# Reviewing a minibinder for a phage head decoration protein

A loop phenylalanine, lying near a run of hydrophobic strand residues, marks this site on the head decoration protein from Caudoviricetes. The binder is a 93-residue helical miniprotein. Every structure and every verdict on binding here was computed, not measured.

Target sequence: MATSYRQPVVLNTLSAAMGGNMSYESVRVTVTATMQDGSMLLASGAEAAVADAANVTGIIDFPQFEVGDYAAGDIILVPVVRRDAVVNSGALHFSDAAYGTETLTALAAAGVRLQAVTTSFTRN

Starting binder: SRFLREAEREFLRLARDYLREDPRLPSGISRRDAERVIDDFFRRAREAGVSSLRELYKLLQRSEYPSNEALILFFLLQELERQGGGRYRFERN

The two are predicted to dock like this:
């Protein structure tokens, strides 16, 4: 199977420069069948469905995390964006759909802003 | 292994070159503390017989490092992969 490139999840962090990165936390998640890079999380660490949009509090930012890379039920650390960042709306996933137009109320309150990226990386 | 020696050398170089310039690195971690974390990580990697980038990620993901230390290691792994142009993507079983 040909390797393809993914859109980046985080476009910029708005945390203090040079000595701090306040936008990320390492979060221990329980892998689900759909969890991957760009998956949105509830405060519990559970994967958010579309219906949970207002309560999303984190976004997985781990480019090496594709569906099926880990067994469902595995407990792993992953980098998660929590606050003060600009994220690529085209890279975000609910458990039951790609992100569309939902209002991410809790993330917005944490200073996370969405932006669509029109450029992606593709391998031959 | 040769893979681990090369990766550790690059981690230490990247930490030296990027520690104060990369806005993703956590606050409150000195260069000395970052080097201690890197040394500990590669000591564990050698003990576990790690020989690939994927195995380094898995070692980190199943570790007990505090959040800030884990973030340093995650970002250095990502930068190692980026600079290698894919050469560190080979996995061995």
């Amino acid at each position: 199977m040909a390797t393809s490139y993914r859109q980046p999840v985080v476009l910029n962090t708005l945390s203090a420069a040079m000595g701090g990165n306040m936008s990320y936390e390492s979060v221990r998640v329980t892998v689900t069948a759909t969890m991957q890079d760009g998956s949105m999380l509830l405060a519990s660490g559970a994967e958010a469905a579309v219906a949970d949009a207002a309560n999303v509090t984190g976004i997985i930012d781990f480019p090496q995390f594709e569906v099926g890379d880990y067994a469902a039920g595995d407990i792993i650390l992953v980098p998660v964006v929590r606050r003060d960042a600009v994220v690529n709306s085209g890279a975000l996933h609910f458990s039951d759909a790609a992100y569309g137009t939902e209002t991410l109320t809790a993330l917005a309150a944490a200073g996370v802003r969405l932006q669509a990226v029109t450029t992606s990386f593709t391998r031959n | 292994s040769r893979f681990l020696r090369e990766a550790e050398r690059e981690f230490l170089r990247l930490a030296r070159d990027y520690l104060r310039e990369d806005p993703r690195l956590p606050s409150g971690i000195s260069r000395r503390d970052a080097e201690r974390v890197i040394d500990d990580f590669f000591r564990r990697a050698r003990e576990a017989g790690v020989s690939s980038l994927r195995e380094l990620y898995k070692l980190l993901q199943r570790s007990e490092y505090p959040s800030n230390e884990a973030l340093i290691l995650f970002f250095l792994l990502q930068e190692l992969e980026r600079q290698g142009g894919g050469r560190y993507r080979f996995e061995r079983n």

Each candidate was made from the best design so far and compared with it. Substitutions always refer to the binder.

## 1. S67->K

Binder S67, in helix 4, hydrogen-bonded to the backbone of target S26. Lysine there was strongly disfavored by the calculation, and no reliable pose emerged. Serine's short hydroxyl suits a close approach to a strand, which a long, charged side chain probably obstructs.

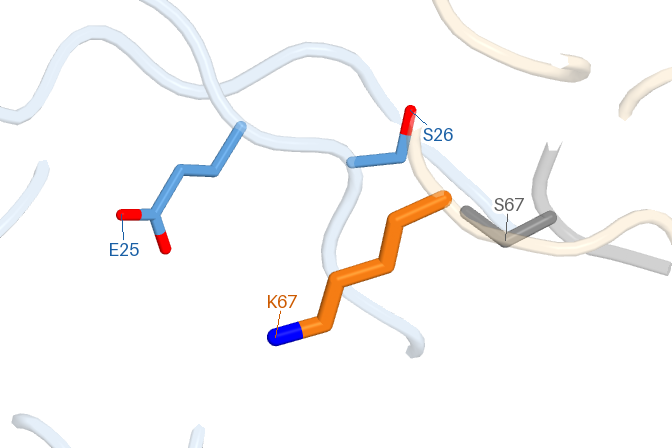
S67->K near target E25 and S26, with the old side chain gray, the new one orange and target residues blue. Dashes in these pictures mark polar contacts in a single prediction; the text counts only contacts that most of the models share.

## 2. R24->T + P26->Y + L60->W

Binder loop residues R24 and P26 grazed target N21, while L60 in helix 3 brushed target L77. The predicted effect was strongly negative. The complex could not be modelled with confidence. The new aromatic rings may have crowded the interface, but no single substitution could be blamed.

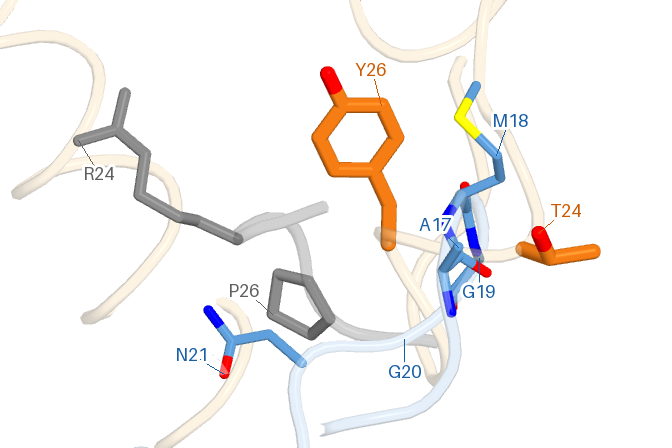
P26->Y and R24->T beside target A17 through N21, with the variant laid onto the earlier design's pose.

## 3. F74->L + Q78->M + E81->F

Along binder helix 4, F74 rested against target F62, L77, V78 and P79, Q78 skimmed target D61, F62 and P63, and E81 hydrogen-bonded to target Q64. The combination was predicted to be very harmful.

The binder shifted. L74 lost target F62, M78 met target P79, and F81 lay against target Q64 without a hydrogen bond. Binder Y57 and L60 engaged target L77, but binder K58 left target Y70. Trading a ring and polar groups for different hydrophobic shapes apparently spoiled the fit.

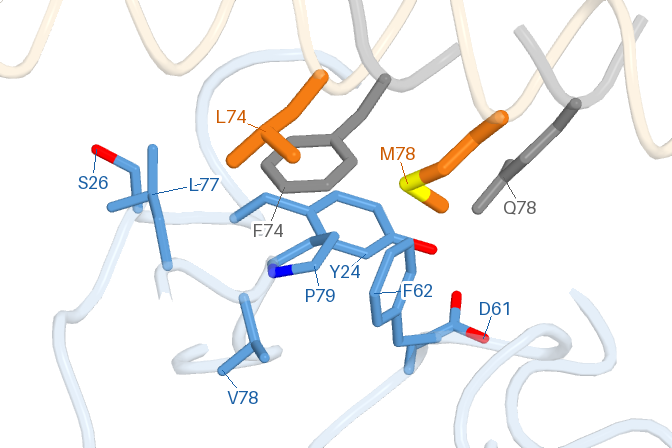
F74->L and Q78->M among target Y24, F62, L77, V78 and P79.

## 4. S52->T + Q61->L

Binder S52, in a loop, had no lasting target contact. Q61 in helix 3 nestled among target F62, Y70 and I76, hydrogen-bonding through its side chain to target Y70 and the L77 backbone. The calculation disfavored this pair.

In a shifted pose, L61 kept the packing and a backbone-to-backbone bond with target L77, but lost the side-chain hydrogen bonds. T52 stayed out of contact, making the missing amide the likelier, though unisolated, cause.

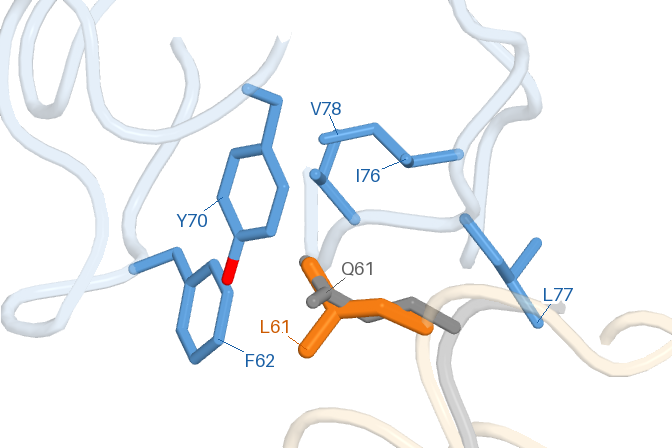
Q61->L among target F62, Y70, I76, L77 and V78.

## 5. L71->F

Binder L71, in helix 4, leaned on target Y24 and E25. Phenylalanine had a negative predicted effect. The ring kept target Y24 and reached M18 and N21, but left E25. The pose moved, and binder F75 lost its hold on target Y24, suggesting that the extra bulk displaced the helix.

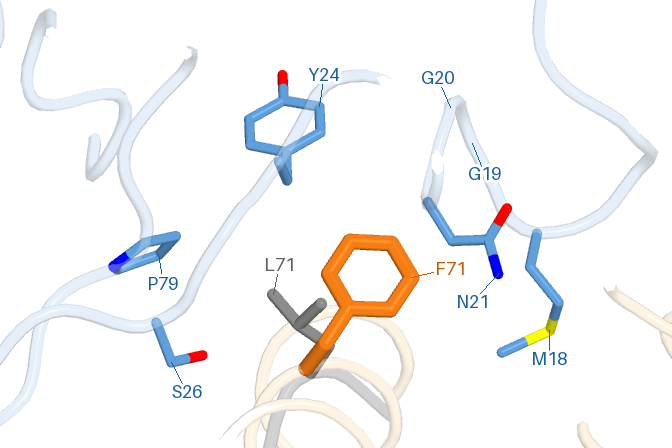
L71->F near target M18, N21, Y24, S26 and P79.

## 6. F74->L

Binder F74 spanned target F62 and the L77 to P79 strand. Leucine alone was predicted to be very harmful, leaving no dependable pose. Hydrophobicity by itself seemed insufficient: a broad, flat ring probably covers this patch better than a smaller, branched side chain.

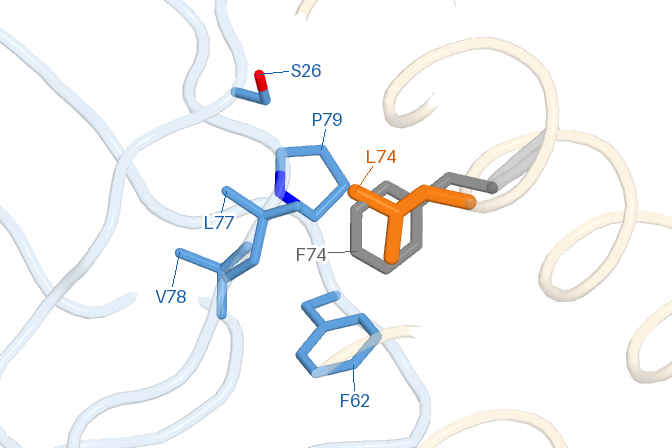
F74->L beside target S26, F62, L77, V78 and P79.

## 7. G28->N + F74->V + E81->N

Binder loop residue G28 made no steady contact, F74 covered the hydrophobic patch, and E81 bonded to target Q64. This candidate was heavily disfavored by the calculation, and its placement was uncertain. Valine is smaller still than leucine, so lost coverage is plausible, although either asparagine may have contributed.

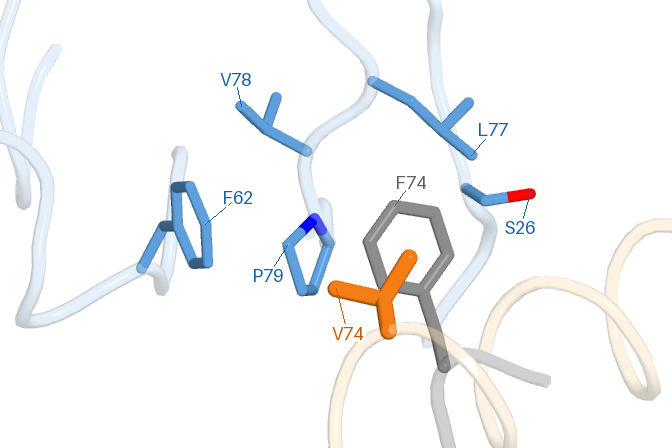
F74->V near target S26, F62, L77, V78 and P79.

## 8. D22->Q + R54->K + Q83->R

Binder D22 in helix 1 and Q83 in helix 4 had no steady target contacts, and R54 in helix 3 only just reached target D69. The calculation favored this candidate, which became the best design so far.

K54 formed a salt bridge with target D69, Q22 grazed target A17, and R83 remained uninvolved. As the pose adjusted, binder K58 bonded to the target D69 backbone and binder S67 settled against target S26. Better pairing with the acidic loop may explain the gain, but no substitution was tested alone.

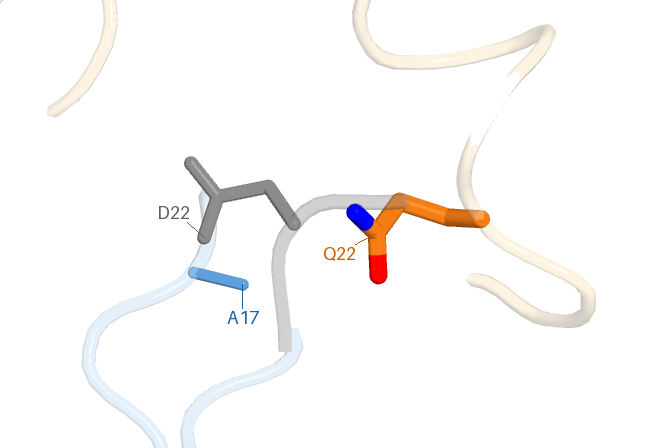
D22->Q near target A17, with the old binder laid onto the new pose.

## 9. R24->G

Binder R24 now had no persistent target contact. Removing its side chain was predicted to be harmless, with no clear gain, and was not adopted. G24 brushed target A17 and N21, and binder Q22 met target M18. These peripheral contacts seemed to count for little.

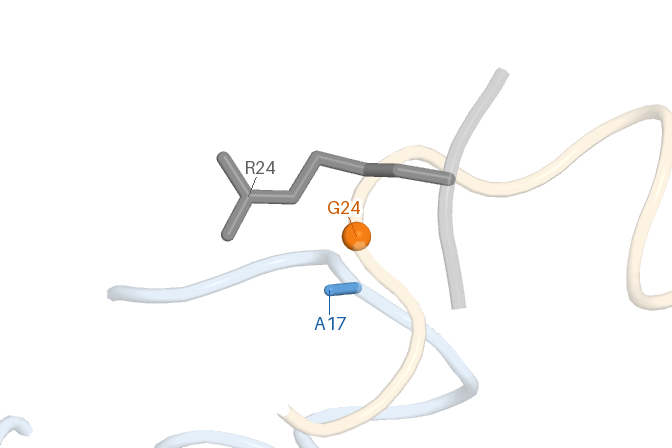
R24->G near target A17.

## 10. S63->N + A70->R

The backbone of binder loop residue S63 hydrogen-bonded to target R28, and A70 in helix 4 lightly touched target S26 and L77. Together the substitutions were predicted to be harmful.

N63 lost the bond, while R70 pressed against target L77. The binder moved and gained packing elsewhere, but its Q61 lost contact with target F62, the hydrogen bond to target Y70 and backbone pairing with target L77. Arginine may have wedged the surfaces apart, though its effect was not isolated.

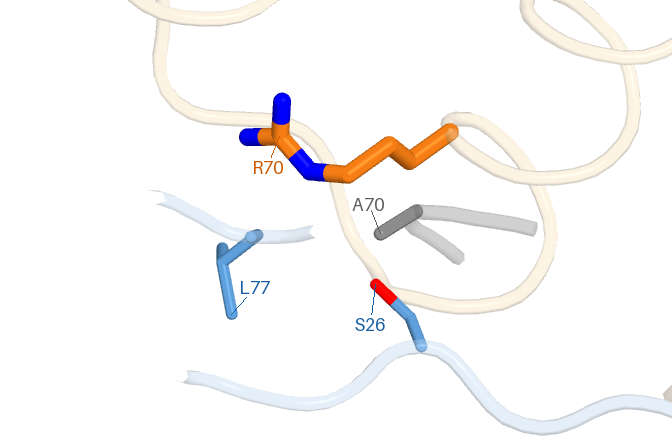
A70->R beside target S26 and L77.

## 11. Y57->M

Binder Y57, in helix 3, lay against target F62 and Q64. Methionine had a positive predicted effect and was carried forward. It touched the same residues, so the contacts did not explain the gain. A flexible side chain may fit beside target F62 more easily than a rigid ring.

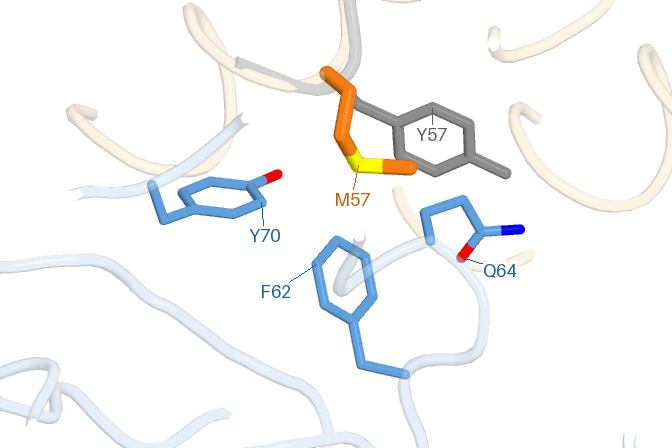
Y57->M near target F62, Q64 and Y70.

## 12. R24->G + R46->A + I72->V

Binder R24 and helix 2 residue R46 made no steady target contacts, while I72 in helix 4 skimmed target M18. The predicted effect was neutral, and the best design so far stood. None of the smaller replacements held a contact, so the trimming probably removed little that mattered.

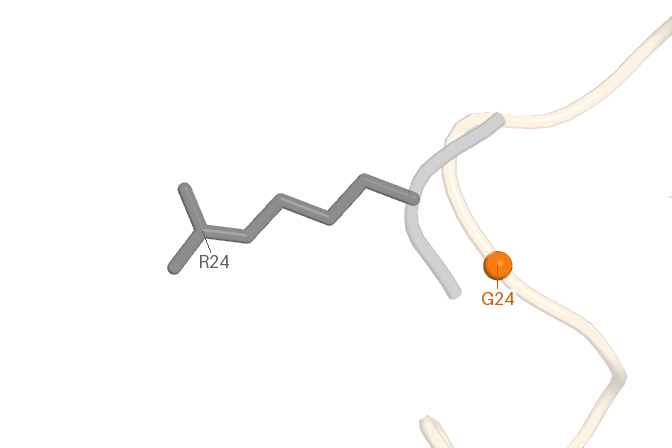
R24->G, with no target residue close enough to be drawn.

## 13. Q61->F

Binder Q61 combined packing on target F62, Y70 and I76 with hydrogen bonds to target Y70 and L77. Phenylalanine was sharply disfavored by the calculation.

The packing and backbone pairing survived, but the ring could not replace the amide's bonds. The pose shifted, also breaking hydrogen bonds from binder K58 to target D69 and from binder Q78 to target Q64. This hydrophobic-looking pocket appeared to need a polar partner.

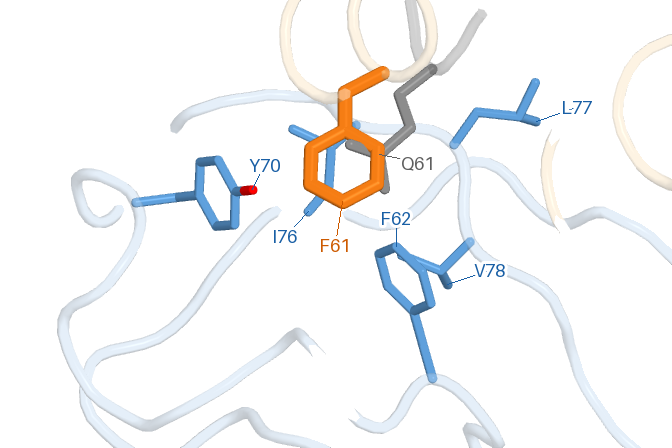
Q61->F among target F62, Y70, I76, L77 and V78.

## 14. R24->G

Binder R24 still lacked a steady partner on the target. Glycine again proved harmless in the prediction, without earning adoption. It made no lasting contact either, consistent with a position outside the core interface.

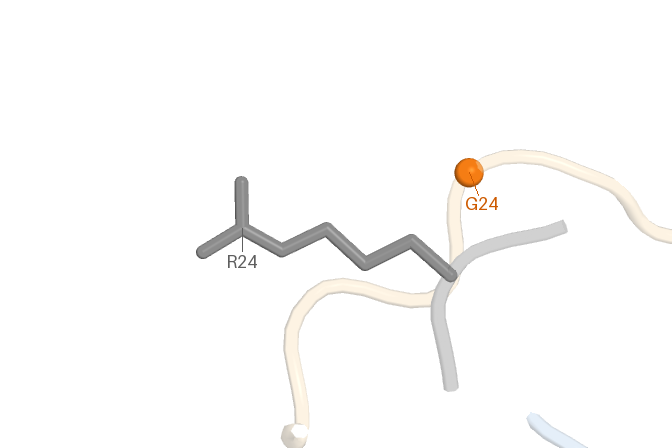
R24->G, without any target residue near enough to show.

## 15. P23->G + E81->D

Binder loop residue P23 had no steady contact, and E81 hydrogen-bonded to target Q64. The pair was predicted to be helpful and became the best design so far.

D81 kept the bond with a shorter side chain, and G23 stayed out of contact. Binder Y88 gained packing on target Q64, while binder F74 lost target F62. A freer loop or a closer approach to target Q64 could account for the gain; the two were not separated.

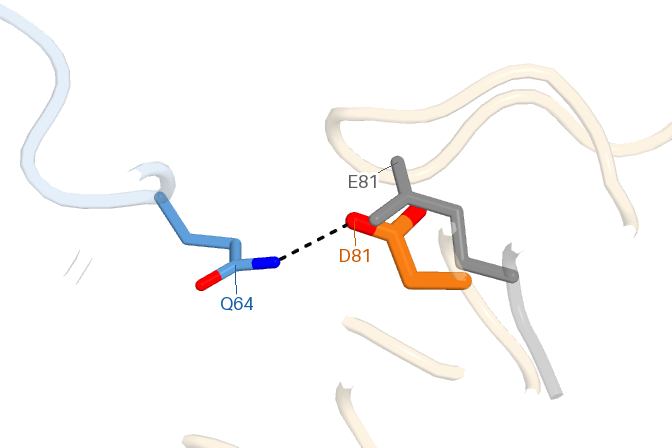
E81->D beside target Q64.

## 16. R24->Q + E64->Y + A70->L

Binder R24 now lay along target M18, G19 and G20, bonding to the M18 backbone. Binder loop residue E64 formed a salt bridge with target R28, and A70 grazed target S26 and L77. The predicted effect was severely negative, and no trustworthy pose remained. Removing the acid or crowding position 70 could be responsible, but neither was isolated.

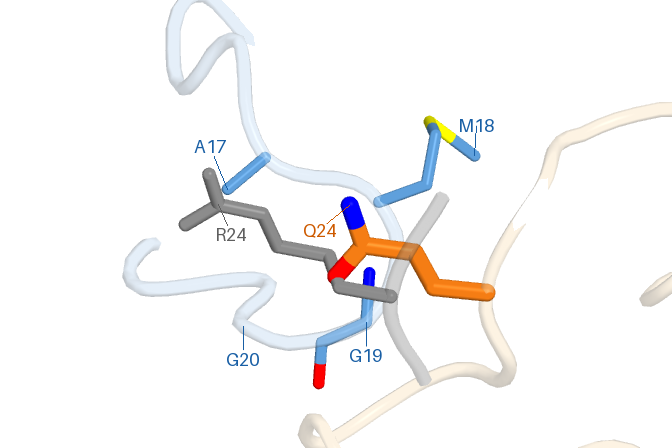
R24->Q near target A17, M18, G19 and G20.

## 17. L71->R + R87->K

Binder L71 contacted target Y24, E25 and S26. Binder loop residue R87 formed a salt bridge with target E66 and rested against the like-charged target R6. The calculation disfavored this candidate.

R71 touched target N21, Y24 and E25 and gained hydrogen bonds to target Y24 and S26. K87 kept the salt bridge and the nearby like charge but lost its packing. The added bonds may not have repaid the cost of confining a charged side chain, though the lysine could share the blame.

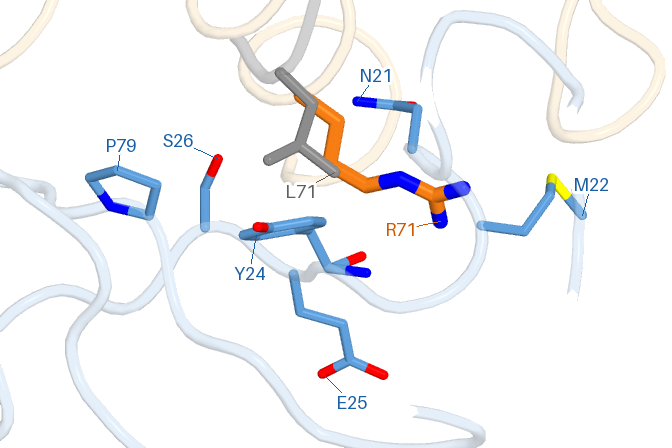
L71->R near target N21, Y24, E25, S26 and P79.

## 18. Q61->L

Binder Q61 still packed among target F62, Y70 and I76 and bonded to target Y70 and L77. On its own, leucine was predicted to be very harmful. Packing and backbone pairing persisted, but the side-chain hydrogen bonds vanished, and the shifted pose pulled binder K58 from target D69 and Y70. Since leucine is close to glutamine in size, this pointed to the amide as the important feature.

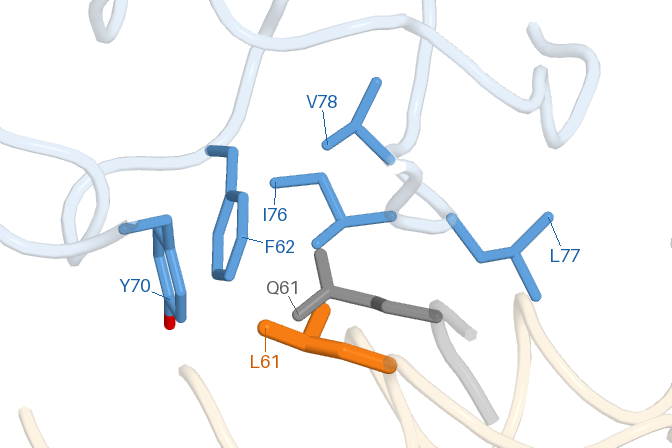
Q61->L beside target F62, Y70, I76, L77 and V78.

## 19. R24->N

Binder R24 lay across target M18 to G20 and bonded to the M18 backbone. Asparagine had essentially no predicted effect and was not kept. N24 merely brushed target A17, so the arginine's contacts, though convincing in the model, appeared dispensable.

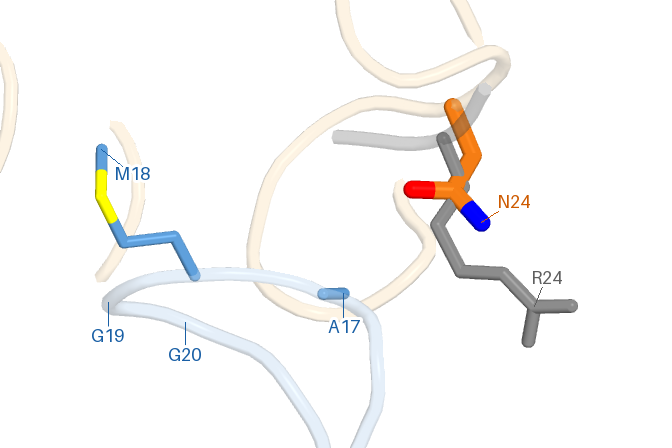
R24->N near target A17, M18, G19 and G20.

## What the predictions favor at this site

The best design overall was candidate 15, carrying D22->Q + P23->G + R54->K + Y57->M + E81->D + Q83->R. It was strongly favored over the start by the calculation, with a confidently predicted interface.

Final binder: SRFLREAEREFLRLARDYLREQGRLPSGISRRDAERVIDDFFRRAREAGVSSLKELMKLLQRSEYPSNEALILFFLLQELDRRGGGRYRFERN

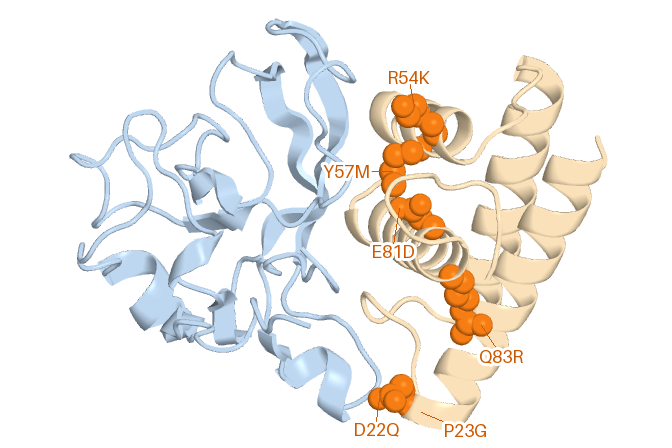
The whole final complex, with the target pale blue, the binder pale orange and side chains that differ from the start as orange spheres.

The predictions most clearly favored glutamine at binder position 61, hydrogen-bonding to target Y70 and the L77 backbone, and phenylalanine at 74, covering target L77 to P79. They also preferred small serine at 67 against target S26, leucine at 71 beside target Y24, and methionine over tyrosine at 57 against target F62.

Around that core, the favored design placed binder K54 and K58 at target D69, binder S63 and E64 at target R28, and binder Q78, D81 and Y88 at target Q64. Those choices were not tested individually. Binder position 24 tolerated glycine and asparagine.

The calculations argued against a hydrophobic replacement at binder position 61, a smaller side chain at 74, and bulkier ones at 67, 71 and, less certainly, 70. New contacts were not enough to win their favor when the existing fit was disturbed.